# Minibinder variants against a plasmid stabilization protein

Target, a plasmid stabilization protein from Pseudomonadota: MSAVHWTDEALACLEELHAHIGSVDPAAAARMIERLLARTRQLPDHPLSGRTVPDYRRADLRELLERPYRIIYRVSPGQIEIITIKHYRQRLPHQPEALARSTDAN

Starting binder, 76 residues: SKRFRNVQEIKKIRQDLAKNKRKLRRDIREGASERAIERTQDKVDDIRAELRAAMGDLRESAEAYVMGLVDLNDDQ

The predicted pose of the binder on its target:
Amino acid sequence: MSAVHWTDEALACLEELHAHIGSVDPAAAARMIERLLARTRQLPDHPLSGRTVPDYRRADLRELLERPYRIIYRVSPGQIEIITIKHYRQRLPHQPEALARSTDAN
Amino acid sequence: SKRFRNVQEIKKIRQDLAKNKRKLRRDIREGASERAIERTQDKVDDIRAELRAAMGDLRESAEAYVMGLVDLNDDQ
Repeated sequence: MSAVHWTDEALACLEELHAHIGSVDPAAAARMIERLLARTRQLPDHPLSGRTVPDYRRADLRELLERPYRIIYRVSPGQIEIITIKHYRQRLPHQPEALARSTDAN
Repeated sequence: SKRFRNVQEIKKIRQDLAKNKRKLRRDIREGASERAIERTQDKVDDIRAELRAAMGDLRESAEAYVMGLVDLNDDQ
């Protein structure tokens, strides 16, 4: 069972999609958050269950799909890091290190 | 979900932060007193601390849920 950590970027993605959807339909926003979180509950027990992100060719960078979002995470020994949540239409950065943009609160 | 009600709170905190950062930049540009600039900077710093705390609460909630320690419908 792997420990799960959410980056600041991944949390910011949750709040951004909640605000966007919730401006029209607050109940739908809540349901989308629930779907995304529920989708990730398999990861502590099955860290390799997501497919590798094809853009990077890295075995440690994987994704789960929850339409229309991609949940991108990194696997390391005993740890899973939820890096970001991208809409299917969003382009990924060229370098995987840019996936977790610093959400500098300063 | 009751557990994630704080997402709207974080949005409001970020809006307040942006407002006060704009005020700080305006005060500097317009030559406000050193004391007035200090007060606005302190306000910005306070809001940053509030944001860090709220983001930490959201992270703890998400991680507890994913690890199976809490349900989404649990009260915060």

The site spans the target's N-terminal strand (Ala3 to Trp6) and neighboring helices. It mixes hydrophobic residues, including Trp6, Leu11, Ile33 and Leu37, with the acidic Asp8, Glu15, Glu16 and Glu34. All structures and outcomes here are predictions, with no measurements behind them.

Every mutation is in the binder, and each variant is compared with the reference, the best design so far.

## 1. Gln8Ser + Arg59Ile

The starting binder has no reliable placement on the target, so Gln8 (first helix) and Arg59 (second helix) have no assignable contacts. After these mutations, the binder is predicted to lose affinity. Its placement stays uncertain, leaving the loss unexplained.

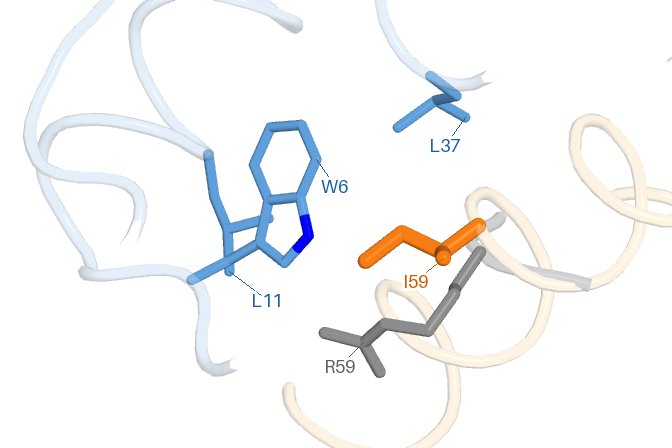
Arg59Ile near target Trp6, Leu11 and Leu37, with the old binder laid onto the new pose (old side chain gray, new orange, target blue). These views use one predicted model apiece and draw its polar contacts as dashes; the description keeps to bonds found in a majority of the models.

## 2. Phe4Tyr + Val66Leu

Phe4 gains a hydroxyl and Val66 grows by a carbon; neither has known partners in the reference. Under this pair, predicted affinity goes down. No dependable complex emerges to show which mutation is responsible.

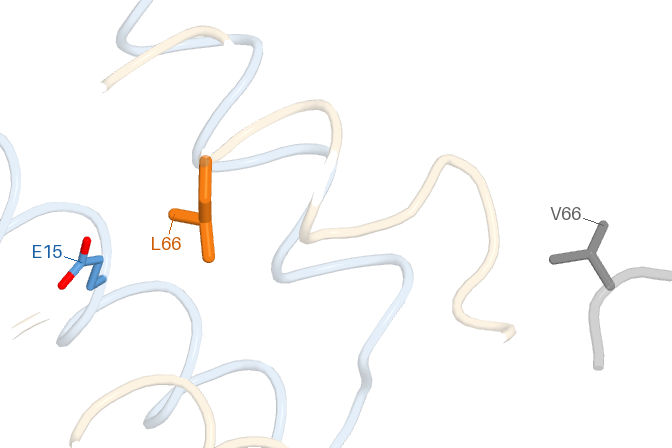
Val66Leu near target Glu15, with the old binder laid onto the new pose.

## 3. Leu58Val + Glu63Val

Two second-helix residues with undefined contacts become valine. For binding, the pair is predicted to be detrimental. The pose remains unresolved, though valine's modest helix propensity may contribute.

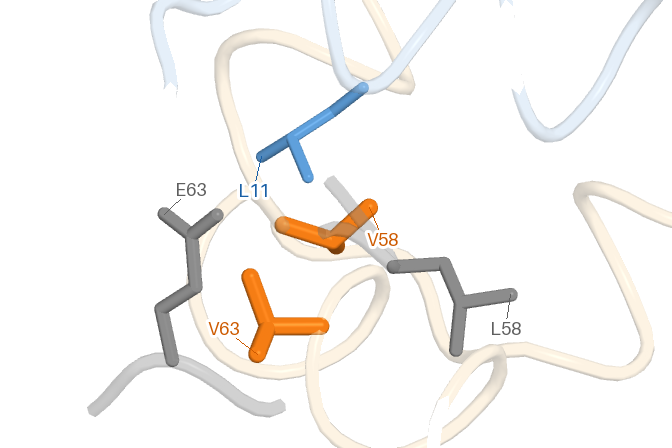
Leu58Val and Glu63Val with target Leu11, the old binder laid onto the new pose.

## 4. Ser1Asn + Glu9Arg

These mutations alter the N-terminus and reverse a first-helix charge, again without established contacts. The variant's modelled grip is looser than before. No trustworthy pose explains why, and the starting design remains the reference.

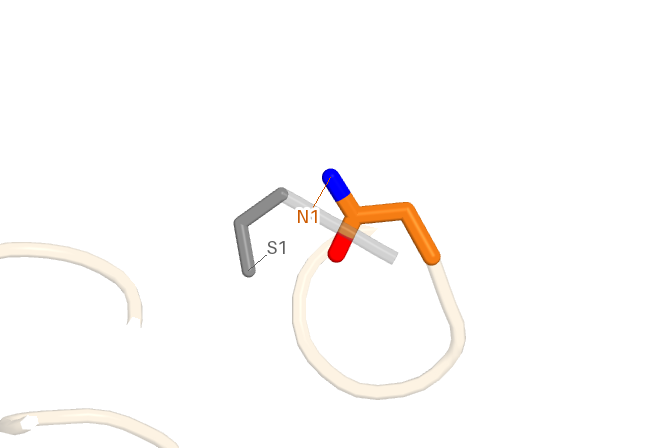
Ser1Asn, with the old binder laid onto the new pose and no target residue close enough to draw.

## 5. Met55Arg

Met55 is a neutral second-helix residue with no assignable partner. After Met55Arg, the binder shows a predicted gain in affinity, and this variant becomes the reference.

A credible pose now appears, with Arg55 lying against target Glu15 and forming salt bridges to Glu15 and Asp104. A long, positive side chain probably anchors the helix on this acidic patch as methionine cannot.

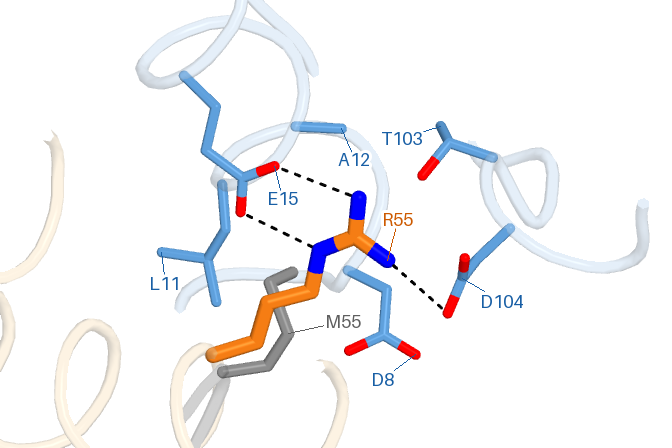
Met55Arg with target Asp8, Leu11, Glu15 and Asp104.

## 6. Arg55Met + Arg59Lys

Arg55 holds those salt bridges. Arg59 rests on target His5 and Leu11, hydrogen-bonds to the Trp6 backbone and pairs with Asp8. Under these mutations, computed affinity falls. The pose becomes uncertain again; restoring methionine could suffice to cause that, so lysine's own effect is unknown.

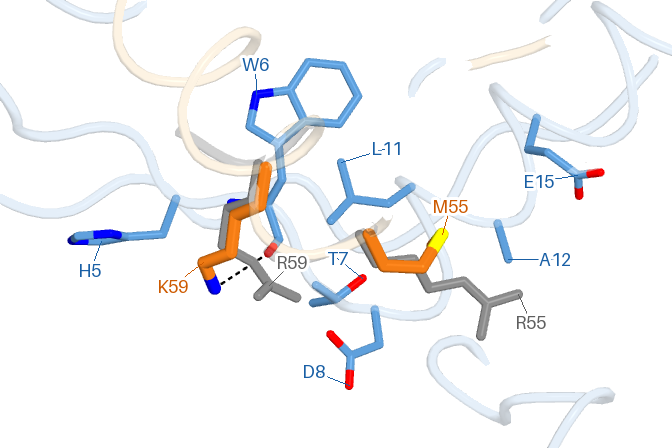
Arg55Met and Arg59Lys with target His5, Trp6, Asp8, Leu11 and Glu15.

## 7. Arg59Leu + Val70Tyr

Arg59 links the target's strand to its Asp8, while Val70, in a binder loop, only grazes target Arg41. The pair is predicted to be strongly detrimental, and the binder loses its defined placement. Leucine cannot make arginine's polar bonds, a plausible cause, but the bulky tyrosine may also matter.

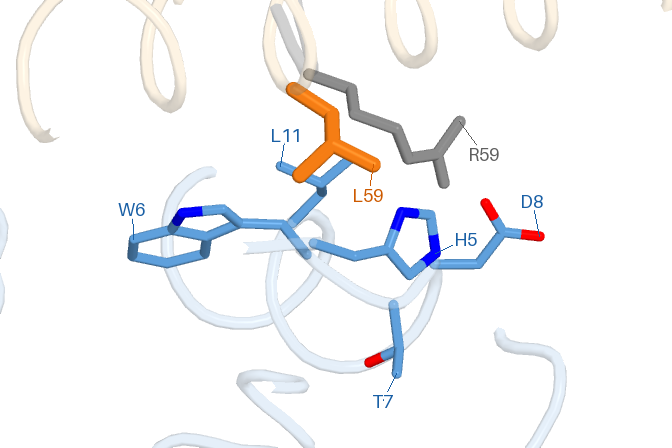
Arg59Leu near target His5, Trp6, Asp8 and Leu11, with the variant laid onto the earlier pose.

## 8. Val7Leu

Val7, in the first helix, touches target His18. The Val7Leu variant's predicted grip is tighter, and the mutation is carried forward. Leu7 keeps His18 and also reaches target Glu15 and Ile33, suggesting that the longer side chain fills space valine leaves open.

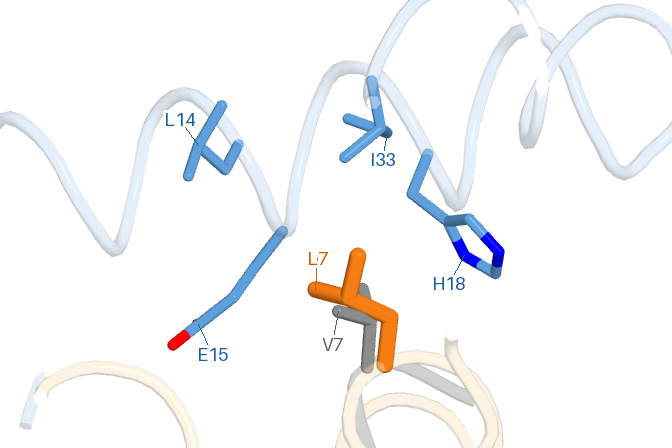
Val7Leu with target Leu14, Glu15, His18 and Ile33.

## 9. Ala62Val

Ala62, in the second helix, sits against target Trp6. After Ala62Val, the binder is expected to gain affinity, making this the new reference.

Val62 touches both Trp6 and target Leu37, probably filling this hydrophobic patch more fully. Elsewhere, binder Arg3 gains a salt bridge to target Glu34, and binder Met67 meets target Ser2.

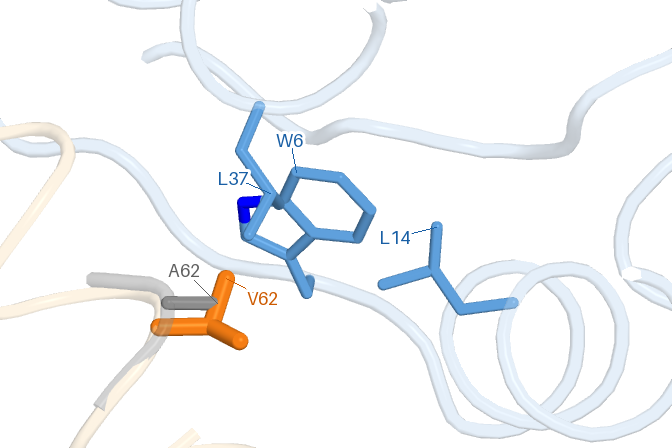
Ala62Val with target Trp6, Leu14 and Leu37.

## 10. Arg59Tyr + Glu63Val

Both original residues hydrogen-bond to the target's Trp6 backbone, and Glu63 also contacts target Val4 and bonds to His5. Under this pair, predicted affinity drops sharply.

Tyr59 bonds to target His5 and touches Trp6 and Leu11, while Val63 hardly reaches the strand. The backbone bonds and Asp8 salt bridge disappear, as does binder Arg14's bridge to target Glu16. Losing this polar network likely matters, though neither mutation is isolated.

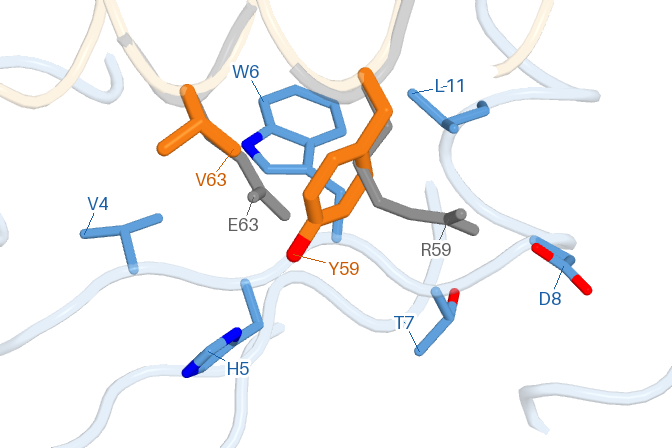
Arg59Tyr and Glu63Val with target Val4, His5, Trp6, Asp8 and Leu11.

## 11. Arg55Pro + Val66Ala

Arg55 contacts target Leu11, Glu15 and Asp104, and Val66 nestles among target Val4, Thr40 and Pro44. For binding, the pair is computed to be highly detrimental. No reliable pose survives. Proline removes the charge and may distort the helix, while alanine offers less packing surface; either could contribute.

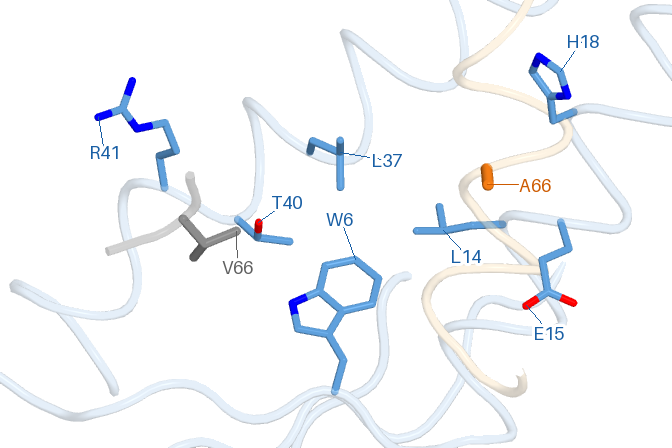
Val66Ala with target Trp6, Leu37, Thr40 and Arg41, the variant laid onto the earlier pose.

## 12. Arg59Leu + Tyr65Gln

Arg59 bonds to target Trp6 and Asp8, while Tyr65 lies across target Leu37, Ala38 and Arg41. This variant's modelled grip is far looser.

Leu59 touches Trp6 and Leu11 without polar bonds, and Gln65 retains only the hydrogen bond from its backbone to Arg41. Lost charge pairing and lost aromatic packing are both plausible causes.

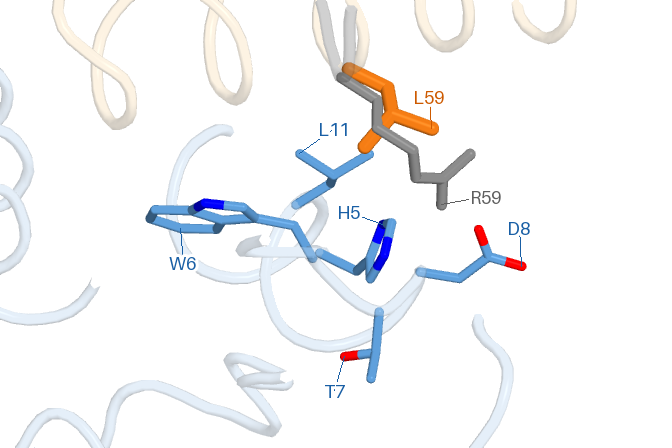
Arg59Leu with target His5, Trp6, Asp8 and Leu11.

## 13. Leu58Arg

Leu58, in the second helix, leans on target Leu11. After Leu58Arg, the binder shows a large predicted loss in affinity and can no longer be placed reliably. Despite the acidic residues nearby, this spot seems to need hydrophobic packing and to accommodate a charge poorly.

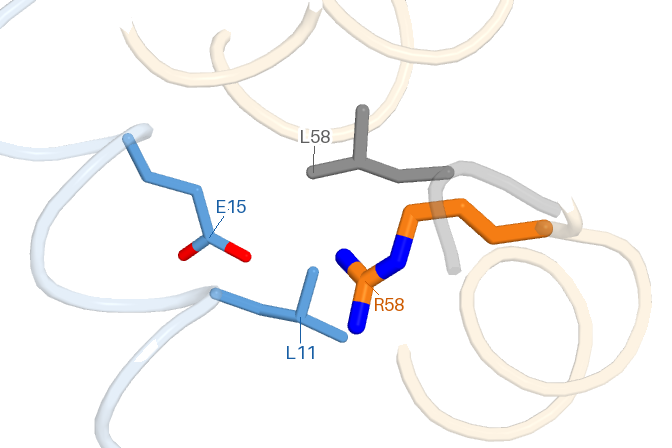
Leu58Arg near target Leu11 and Glu15, with the variant laid onto the earlier pose.

## 14. Arg14Pro

Arg14, in the first helix, forms salt bridges with target Glu15 and Glu16. Under Arg14Pro, computed affinity goes down. Pro14 merely brushes Glu15, and binder Arg3 and Met67 lose target Glu34 and Ser2, respectively. Both the missing charge and helix strain may be involved.

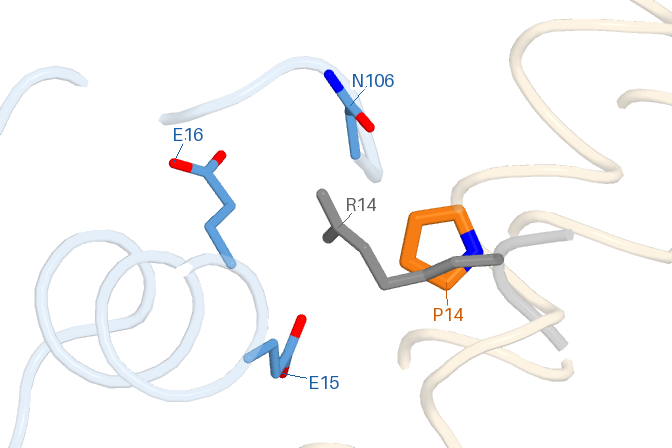
Arg14Pro with target Glu15, Glu16 and Asn106.

## 15. Arg3Ile + Arg52Ile

Arg3, in the first helix, pairs with target Glu34, while Arg52, in the second, scarcely reaches target Asp104. The pair is predicted to be beneficial, and both mutations join the reference.

Ile3 settles against target Leu37, and Ile52 has no persistent partner. Binder Arg55 adds contact with target Asp8, as does binder Val66 with target Trp6. Extra hydrophobic packing may outweigh the lost salt bridge, but neither mutation can be credited alone.

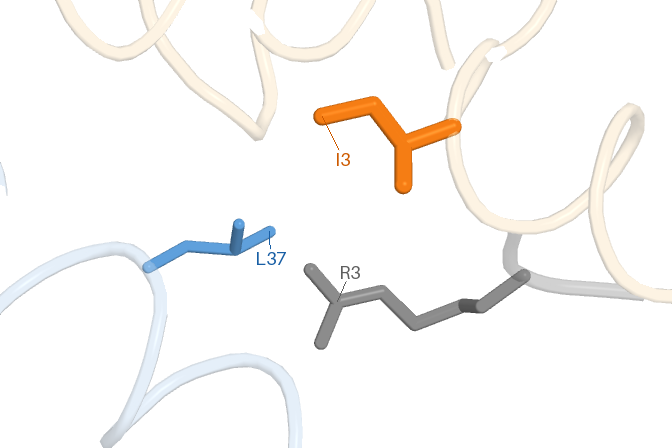
Arg3Ile near target Leu37, with the old binder laid onto the new pose.

## 16. Arg55Trp

Arg55 now touches target Asp8 and Leu11 and bridges to Glu15. The Arg55Trp variant's predicted grip is looser. Trp55 covers target Leu11, Ala12 and Glu15 without a salt bridge, and binder Arg14 loses its bridge to target Glu16. As with methionine, neutral bulk appears a poor substitute for charge.

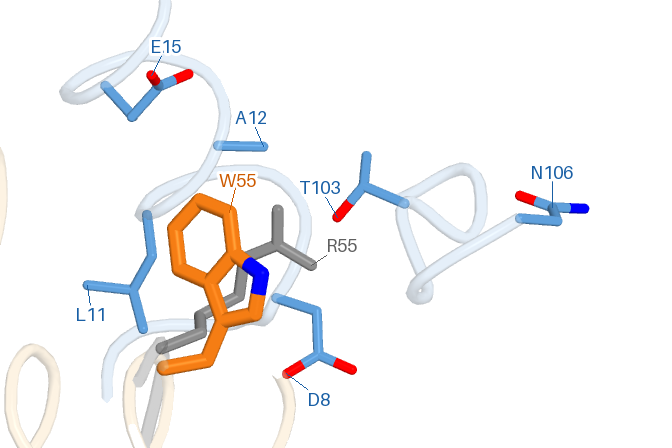
Arg55Trp with target Asp8, Leu11, Ala12 and Glu15.

## 17. Arg59Asn

Arg59 still engages target His5, Trp6, Asp8 and Leu11. After Arg59Asn, the binder is expected to lose affinity. Asn59 keeps only Leu11, suggesting that polarity is not enough without arginine's reach and charge.

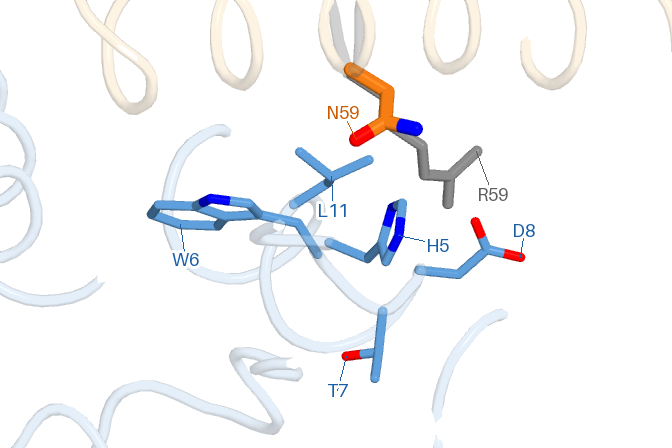
Arg59Asn with target His5, Trp6, Asp8 and Leu11.

## The best design and what the target favors

Variant 15 ranks highest, with predicted binding far better than the start. It carries Arg3Ile + Val7Leu + Arg52Ile + Met55Arg + Ala62Val.

Final sequence: SKIFRNLQEIKKIRQDLAKNKRKLRRDIREGASERAIERTQDKVDDIRAELIAARGDLRESVEAYVMGLVDLNDDQ

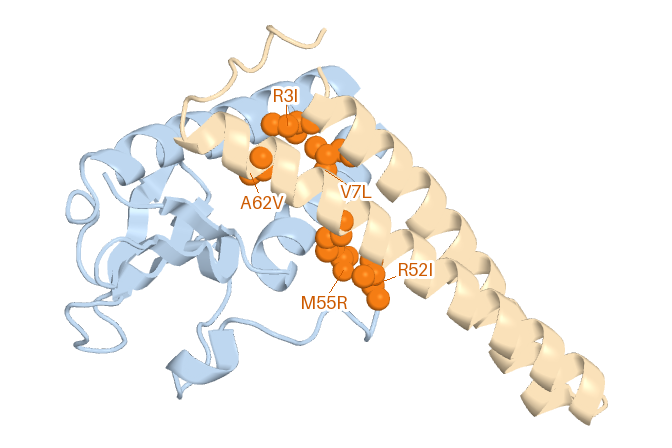
The final complex, with the target pale blue, the binder pale orange and side chains that differ from the start as orange spheres.

The predictions favor long, positive side chains facing the target's acids: binder Arg55 at Glu15, Arg14 at Glu15 and Glu16, and Arg59 at Asp8. Binder Arg59 and Glu63 also hydrogen-bond to the target strand, although Glu63 is changed only alongside other residues.

They also favor well-fitted hydrophobic side chains: binder Leu7 against target His18 and Ile33, Leu58 against Leu11, and Val62 against Trp6 and Leu37. Binder Ile3, Phe4, Tyr65, Val66 and Met67 extend this surface, though their individual contributions are not isolated.

The predictions argue against neutral replacements at binder positions 55 and 59, arginine at 58, and proline within either helix.